Student: The target is small ribosomal subunit protein uS17, from Planctomycetota.

Target sequence: MAEGQTQVQETSKRKLRRLDQGVVIADGRNKTIKVAVEYMVKHSRYNKYLRKQITHHVHDEQNEAKIGDTVEIMECRPISKTKNWRMVRVLKKAEV

Starting minibinder: HHHHEEEEEEREALIIQLDILMDQFDYLNDEHKRKVKRFYKEAEERGGYVSKKEEEEYYEMQTIYLQKRQALMKRIVKVMEKLDQ

A model of the two together, with the target as the first chain:
Amino acid sequence: MAEGQTQVQETSKRKLRRLDQGVVIADGRNKTIKVAVEYMVKHSRYNKYLRKQITHHVHDEQNEAKIGDTVEIMECRPISKTKNWRMVRVLKKAEV
Amino acid sequence: HHHHEEEEEEREALIIQLDILMDQFDYLNDEHKRKVKRFYKEAEERGGYVSKKEEEEYYEMQTIYLQKRQALMKRIVKVMEKLDQ
């Protein structure tokens, strides 16, 4: 059989990355933005729902995102101690 | 005091709606956790290998979850804001 014996090396063991989305709240560093991601969690003891926010330092290779933009982000290998997300694309631009 | 019954009924309806939406939110999150856990368990049973097709399915699953999550969060926030009025 000439064709069916290819091994696909890129399907080997690897950790798939998480996606998330949020709003850019700071862009003060070159190629680094700060993205706020909003969550809701159920407080099991009190049966209440809480809004929570987490911020990530996100790598923006093209300096594309601006404060107020909604962006999609992907978890990546740590670029620095505090930066382990990268920007995938801008989902919605901030209104001027 | 009898004139406040309509307002109390409207508030009770909003509380019920909020409970329903929050249950849907919990189900969505729990369903997603189960799907991810199953995906990794099945991959581990194959020695940790993930095909390109399986990788694409994983990221599709993530995108769909985020879209549904955002939609539910917006609905929940809207009801919560009405209750704060």

All structures and binding outcomes here are computed predictions, not measurements.

What does p.Leu66Glu do in the binder's second helix?

Tutor: It is predicted to impair binding. Binder Leu66 rests against target Leu19 and Asp20, whereas the mutant cannot be placed reliably on the target. A negative charge probably sits badly beside a leucine and an aspartate. The starting design remains the incumbent.

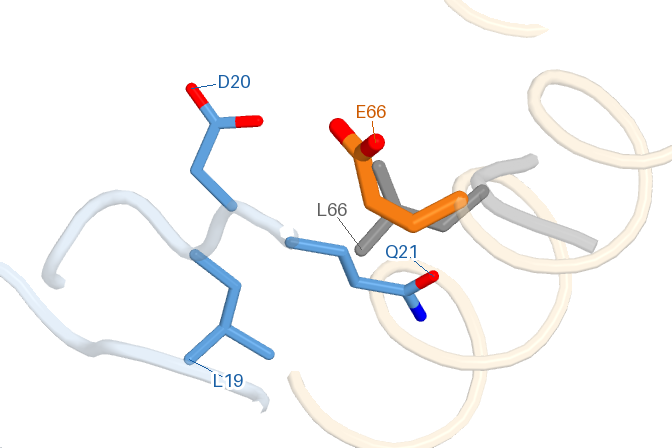
The p.Leu66Glu edit, with the old side chain in gray, the new one in orange, and target Leu19, Asp20 and Gln21 in blue. In every panel, a dashed line is a polar contact in that particular model; the discussion ignores those that don't recur across predictions.

Student: What about p.Leu66Val?

Tutor: Predicted binding is about the same, so leucine stays. Valine keeps the contacts with target Leu19 and Asp20 and adds Gln21, suggesting that a smaller branched hydrocarbon can do the same job.

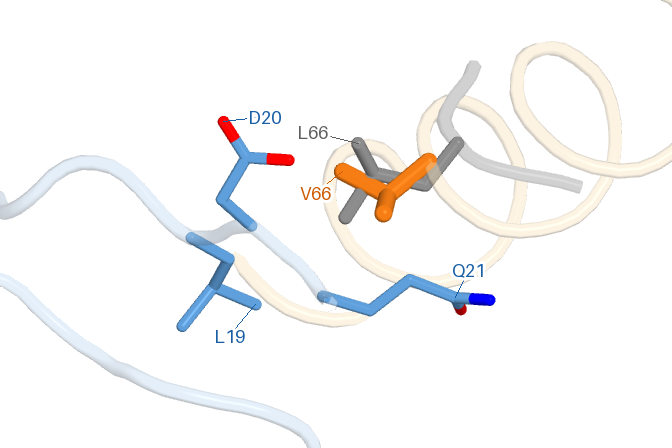
The p.Leu66Val edit beside target Leu19, Asp20 and Gln21.

Student: And p.Gln70Asn, a turn further along that helix?

Tutor: This edit is predicted to improve binding, and the mutant becomes the incumbent. Binder Gln70 only grazes target Gln21, but asparagine forms a hydrogen bond with it. The shorter side chain may position its amide better. Elsewhere, binder Asp26 gains contact with target Tyr49, while binder Glu55 loses its salt bridge to target Arg14.

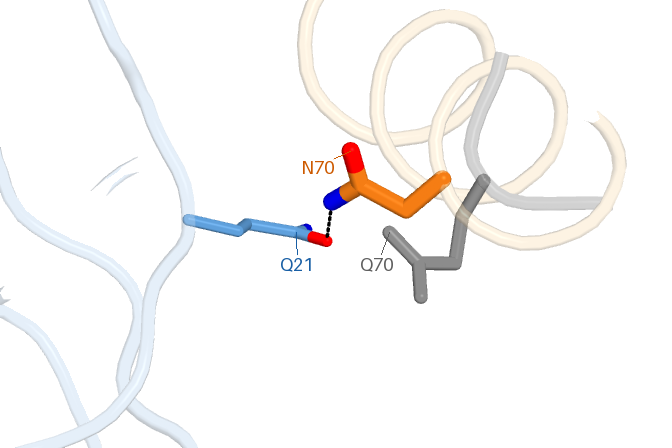
The p.Gln70Asn edit with target Gln21.

Student: With Asn70 in place, how does p.Leu66Met fare?

Tutor: Methionine is predicted to impair binding and is not kept. It meets target Leu19, Asp20 and Gln21 just as leucine now does, so the contacts don't explain the loss. Its more flexible chain may cost more to hold still.

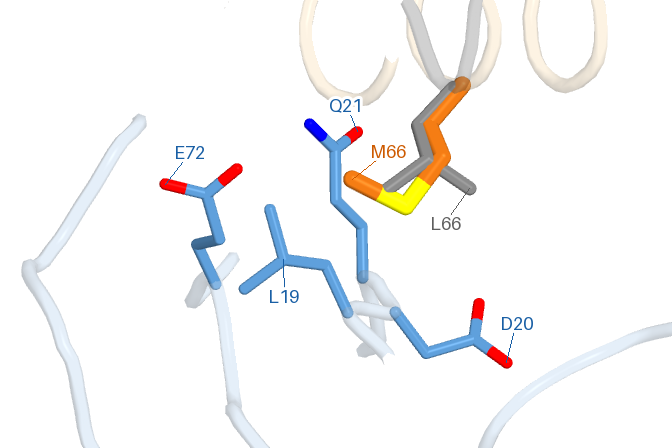
The p.Leu66Met edit among target Leu19, Asp20, Gln21 and Glu72.

Student: What happens with p.Thr63Phe, also in the second helix?

Tutor: Binding is predicted to be essentially unchanged, and the incumbent stands. Binder Thr63 hydrogen-bonds to target Glu72, while phenylalanine merely brushes target Leu19, Gln21, Glu72 and Leu91. A new hydrogen bond from binder Gln67 to target Gln21 may offset the lost one.

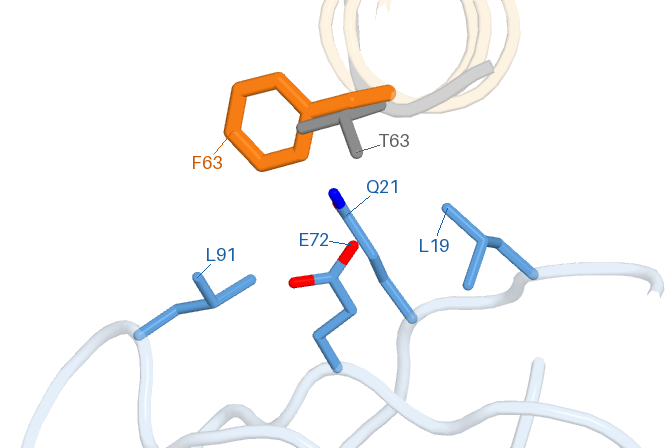
The p.Thr63Phe edit with target Leu19, Gln21, Glu72 and Leu91.

Student: What does p.Asp26Ile do in the first helix?

Tutor: It is predicted to impair binding, so aspartate stays. Binder Asp26 makes a salt bridge with target Lys42, and both touches and hydrogen-bonds to target Tyr49. Isoleucine finds no lasting partner, and binder Phe25 also loses contact with that tyrosine. This patch appears to need the polar bonds that a carboxylate supplies.

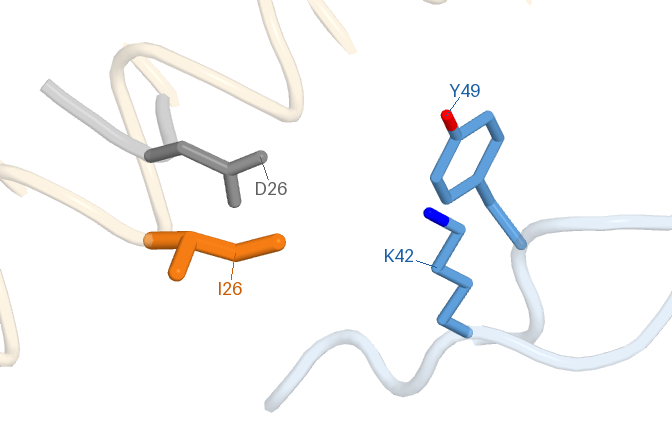
The p.Asp26Ile edit beside target Lys42 and Tyr49.

Student: The binder has its own Tyr49, in its strand. What about p.Tyr49Phe?

Tutor: The prediction shows no real change in binding, and the edit is dropped. The tyrosine only skims target Gln9 in the incumbent, while phenylalanine lies against target Thr11 and Lys13. The hydroxyl seems dispensable.

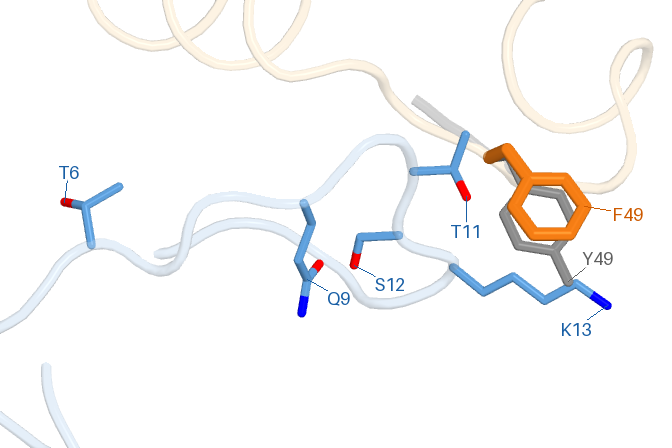
The p.Tyr49Phe edit with target Gln9, Thr11, Ser12 and Lys13.

Student: How does p.Leu66Glu behave on the incumbent that carries Asn70?

Tutor: Here it is predicted to impair binding severely. Leucine's packing against target Leu19, Asp20 and Gln21 gives way to a complex with no dependable arrangement. Charge is again a plausible cause, and leucine stays.

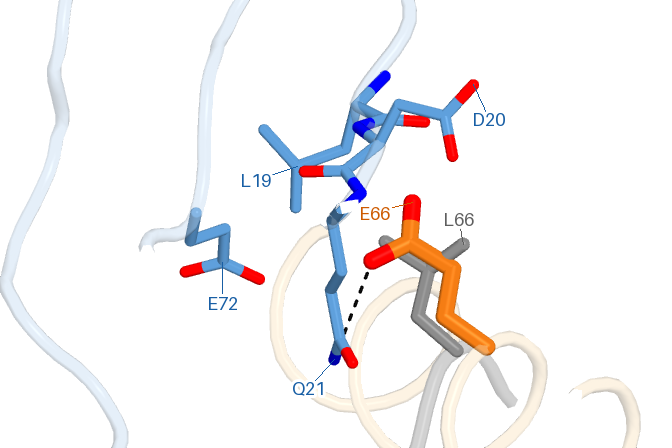
The p.Leu66Glu edit among target Leu19, Asp20, Gln21 and Glu72.

Student: And the uncharged counterpart, p.Leu66Gln?

Tutor: That too is predicted to impair binding greatly, and it is discarded. Glutamine still reaches target Asp20 and Gln21 but loses Leu19. Charge therefore seems only part of the problem, since a polar amide is also a poor partner for a leucine.

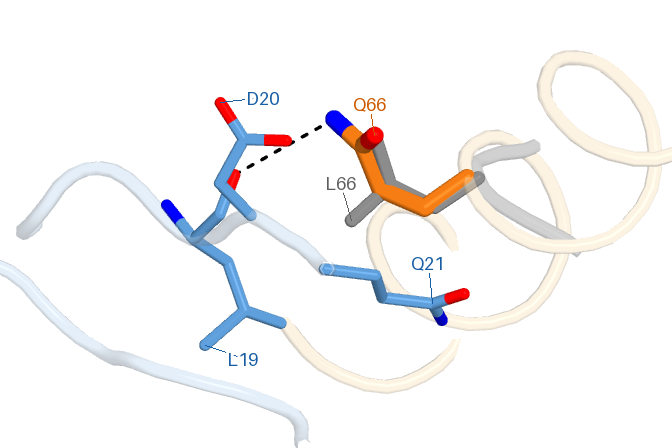
The p.Leu66Gln edit beside target Leu19, Asp20 and Gln21.

Student: What comes of p.Met22Gln in the first helix?

Tutor: Glutamine here is predicted to improve binding, so Gln22 joins Asn70 in the incumbent. Methionine lies against target Lys48 and Tyr49, and glutamine retains only Tyr49. The contacts don't account for the gain, though an amide may suit these partly polar surroundings.

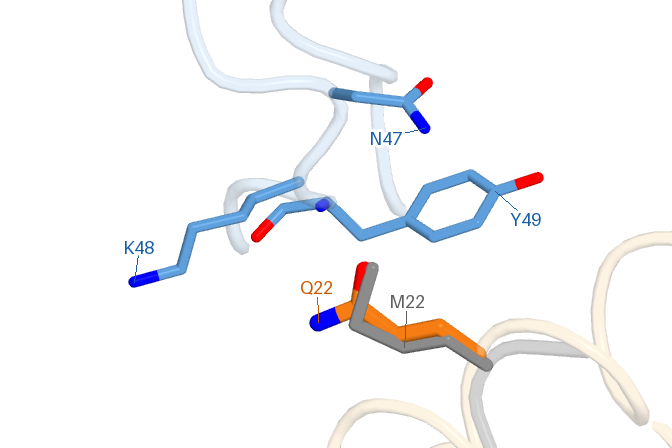
The p.Met22Gln edit with target Asn47, Lys48 and Tyr49.

Student: How about an aromatic ring in the second helix, with p.Leu66Tyr?

Tutor: The edit is predicted to impair binding sharply, leaving the incumbent in place. Tyrosine keeps leucine's contacts with target Leu19, Asp20 and Gln21, and even adds a hydrogen bond to the Leu19 backbone. Contacts alone would mislead here. Taken together, the substitutions suggest that this site prefers a compact, branched hydrocarbon.

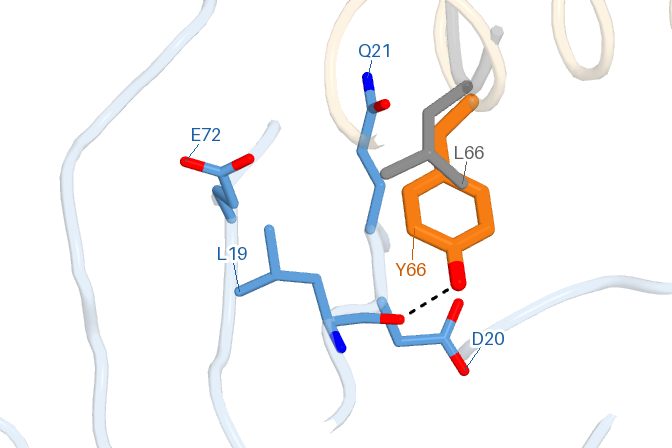
The p.Leu66Tyr edit among target Leu19, Asp20, Gln21 and Glu72.

Student: What does p.Lys52Tyr do at the start of that helix?

Tutor: It is predicted to leave binding much as it is, and lysine stays. Either residue makes the same backbone-to-backbone hydrogen bond with target Glu10, which probably explains why the side chain matters little.

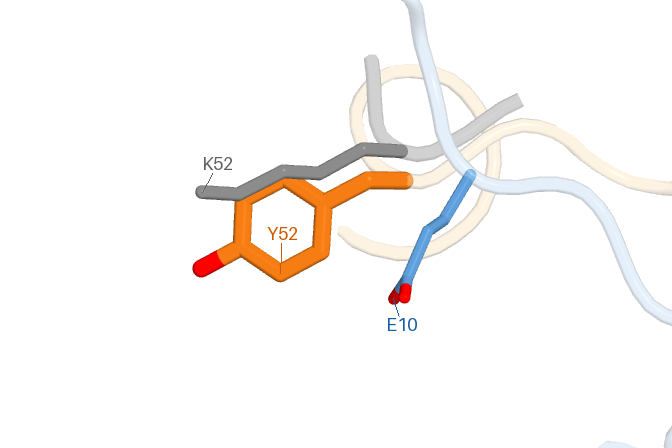
The p.Lys52Tyr edit with target Glu10.

Student: And next door in the strand, p.Ser51Thr?

Tutor: Predicted binding holds steady, so the edit is not adopted. Serine has only glancing contact with target Glu10 and Thr11, and threonine has no consistent partner. There seems little to lose in this swap.

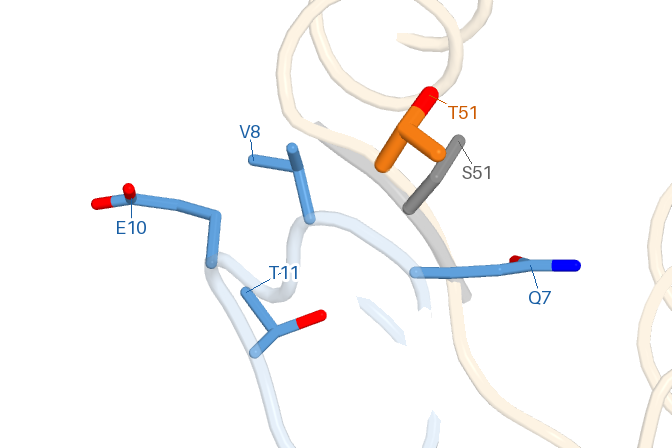
The p.Ser51Thr edit with target Gln7, Val8, Glu10 and Thr11.

Student: How does p.Gln62Tyr fare in the second helix?

Tutor: It is predicted to improve binding, and the incumbent now carries Tyr62 as well. Glutamine touches target Leu19, while tyrosine spans Arg18 and Leu19, plausibly because its ring offers a broader packing surface. Binder Tyr40 and Val50 also gain packing against target Leu16, and binder Tyr58 hydrogen-bonds to the backbone of target Arg17. In exchange, binder Tyr59 leaves target Leu16, and binder Glu81 loses a salt bridge to target Arg51.

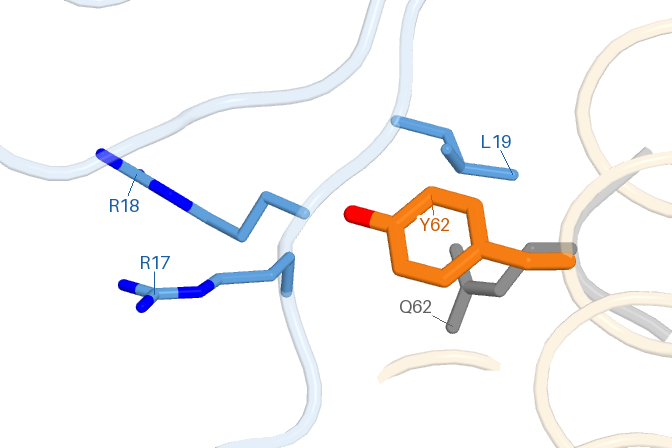
The p.Gln62Tyr edit beside target Arg17, Arg18 and Leu19.

Student: Back in the binder's strand, what about p.Tyr49Asp?

Tutor: No appreciable change in binding is predicted, and tyrosine stays. Its ring now lies along target Thr11, Ser12 and Lys13, whereas aspartate hardly reaches Ser12. Binder Val50 loses its backbone hydrogen bond to target Ser12, but the salt bridge from binder Glu81 to target Arg51 returns, perhaps compensating.

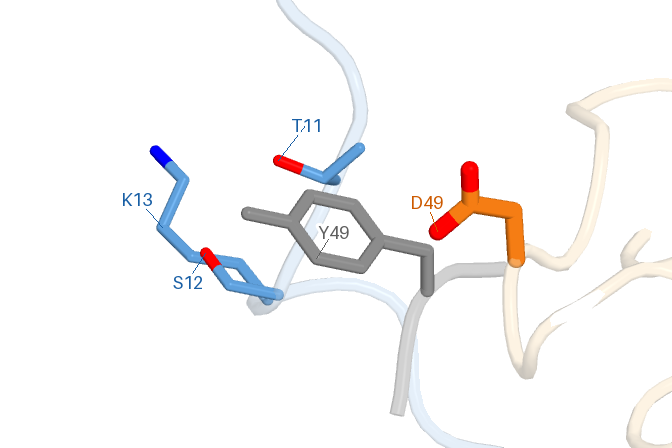
The p.Tyr49Asp edit with target Thr11, Ser12 and Lys13.

Student: And p.Val50Tyr, at the neighboring position?

Tutor: This mutant is predicted to bind about as well as the incumbent and does not replace it. Tyrosine keeps valine's contact with target Leu16 but loses the backbone bond to target Ser12. That may be balanced by binder Glu55 and Tyr59 meeting target Leu16, and binder Glu81 pairing with target Arg51.

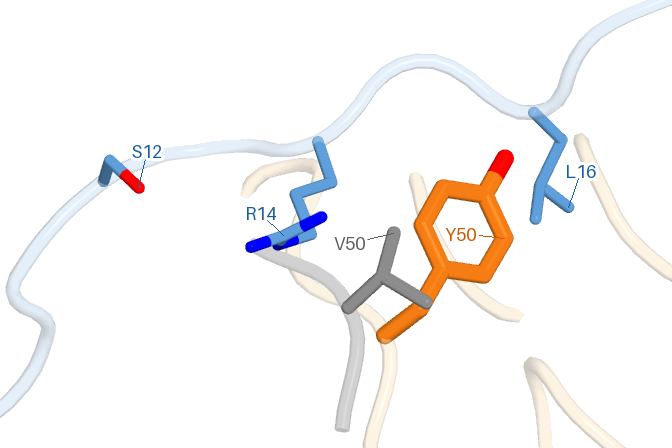
The p.Val50Tyr edit with target Ser12, Arg14 and Leu16.

Student: What does p.Phe39Ile do in the first helix?

Tutor: Its predicted effect on binding is neutral, so phenylalanine remains. Both side chains only brush target Leu16, which suggests a peripheral position.

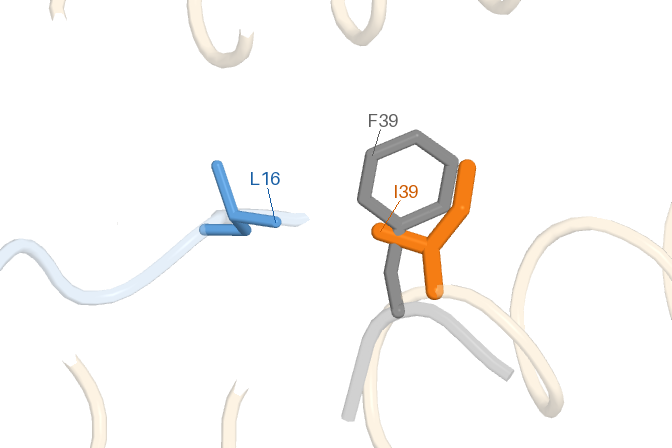
The p.Phe39Ile edit beside target Leu16.

Student: What about p.Tyr62Asn in the second helix?

Tutor: Asparagine is predicted to impair binding, so tyrosine stays. The ring's packing against target Arg18 and Leu19 shrinks to a faint touch on Leu19. Binder Val50 also loses target Ser12 and Leu16, and binder Tyr58 loses its bond to target Arg17. Both amides trail tyrosine here, supporting the idea that its broad surface matters.

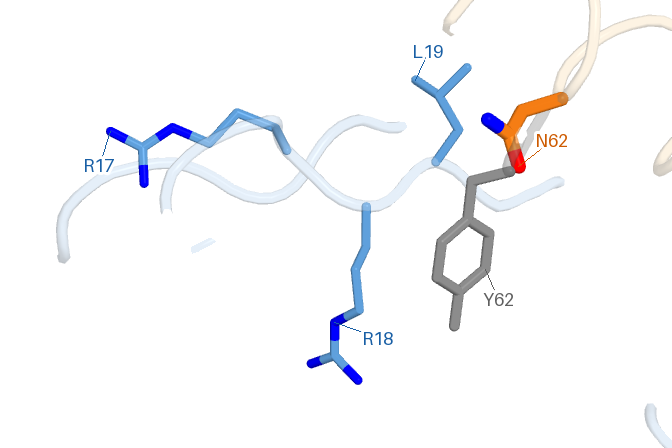
The p.Tyr62Asn edit beside target Arg17, Arg18 and Leu19.

Student: Which design comes out best overall?

Tutor: The one carrying p.Met22Gln/p.Gln62Tyr/p.Gln70Asn. Together these edits are predicted to improve binding greatly over the start, with a confidently modelled interface.

Final sequence: HHHHEEEEEEREALIIQLDILQDQFDYLNDEHKRKVKRFYKEAEERGGYVSKKEEEEYYEMYTIYLQKRNALMKRIVKVMEKLDQ

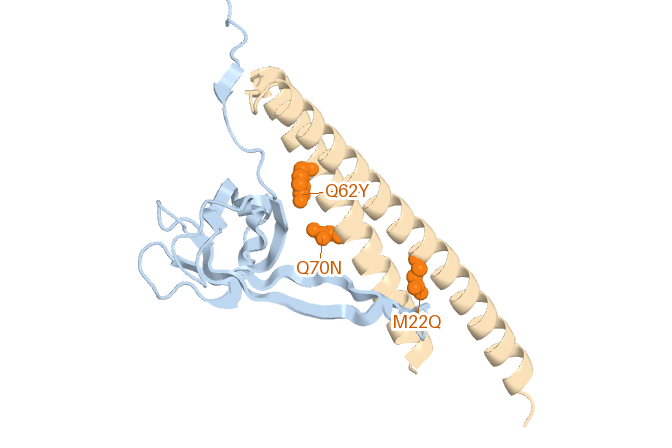
The whole final complex, with the target in pale blue, the binder in pale orange and the side chains of p.Met22Gln/p.Gln62Tyr/p.Gln70Asn as orange spheres.

Student: So what does this target want from a binder?

Tutor: The predictions favor a second helix fitted to target Arg18 through Gln21. That means a broad ring such as tyrosine at binder position 62, a compact branched hydrocarbon such as leucine or valine at 66, and asparagine at 70 to hydrogen-bond with target Gln21. In the first helix, they favor aspartate at 26 for target Lys42 and Tyr49, and glutamine over methionine at 22.

Binder Tyr40, Tyr58 and Tyr59 hydrogen-bond to the target backbone at Leu16 and Arg17, and binder Phe25, Met73 and Ile76 gather around target Met40, although no mutant tests them. Binder positions 39, 49 to 52 and 63 tolerate the substitutions tried, without gain.

The predictions argue against glutamate, glutamine or tyrosine at binder position 66 most strongly, and also against methionine there, isoleucine at 26 and an amide in place of the ring at 62.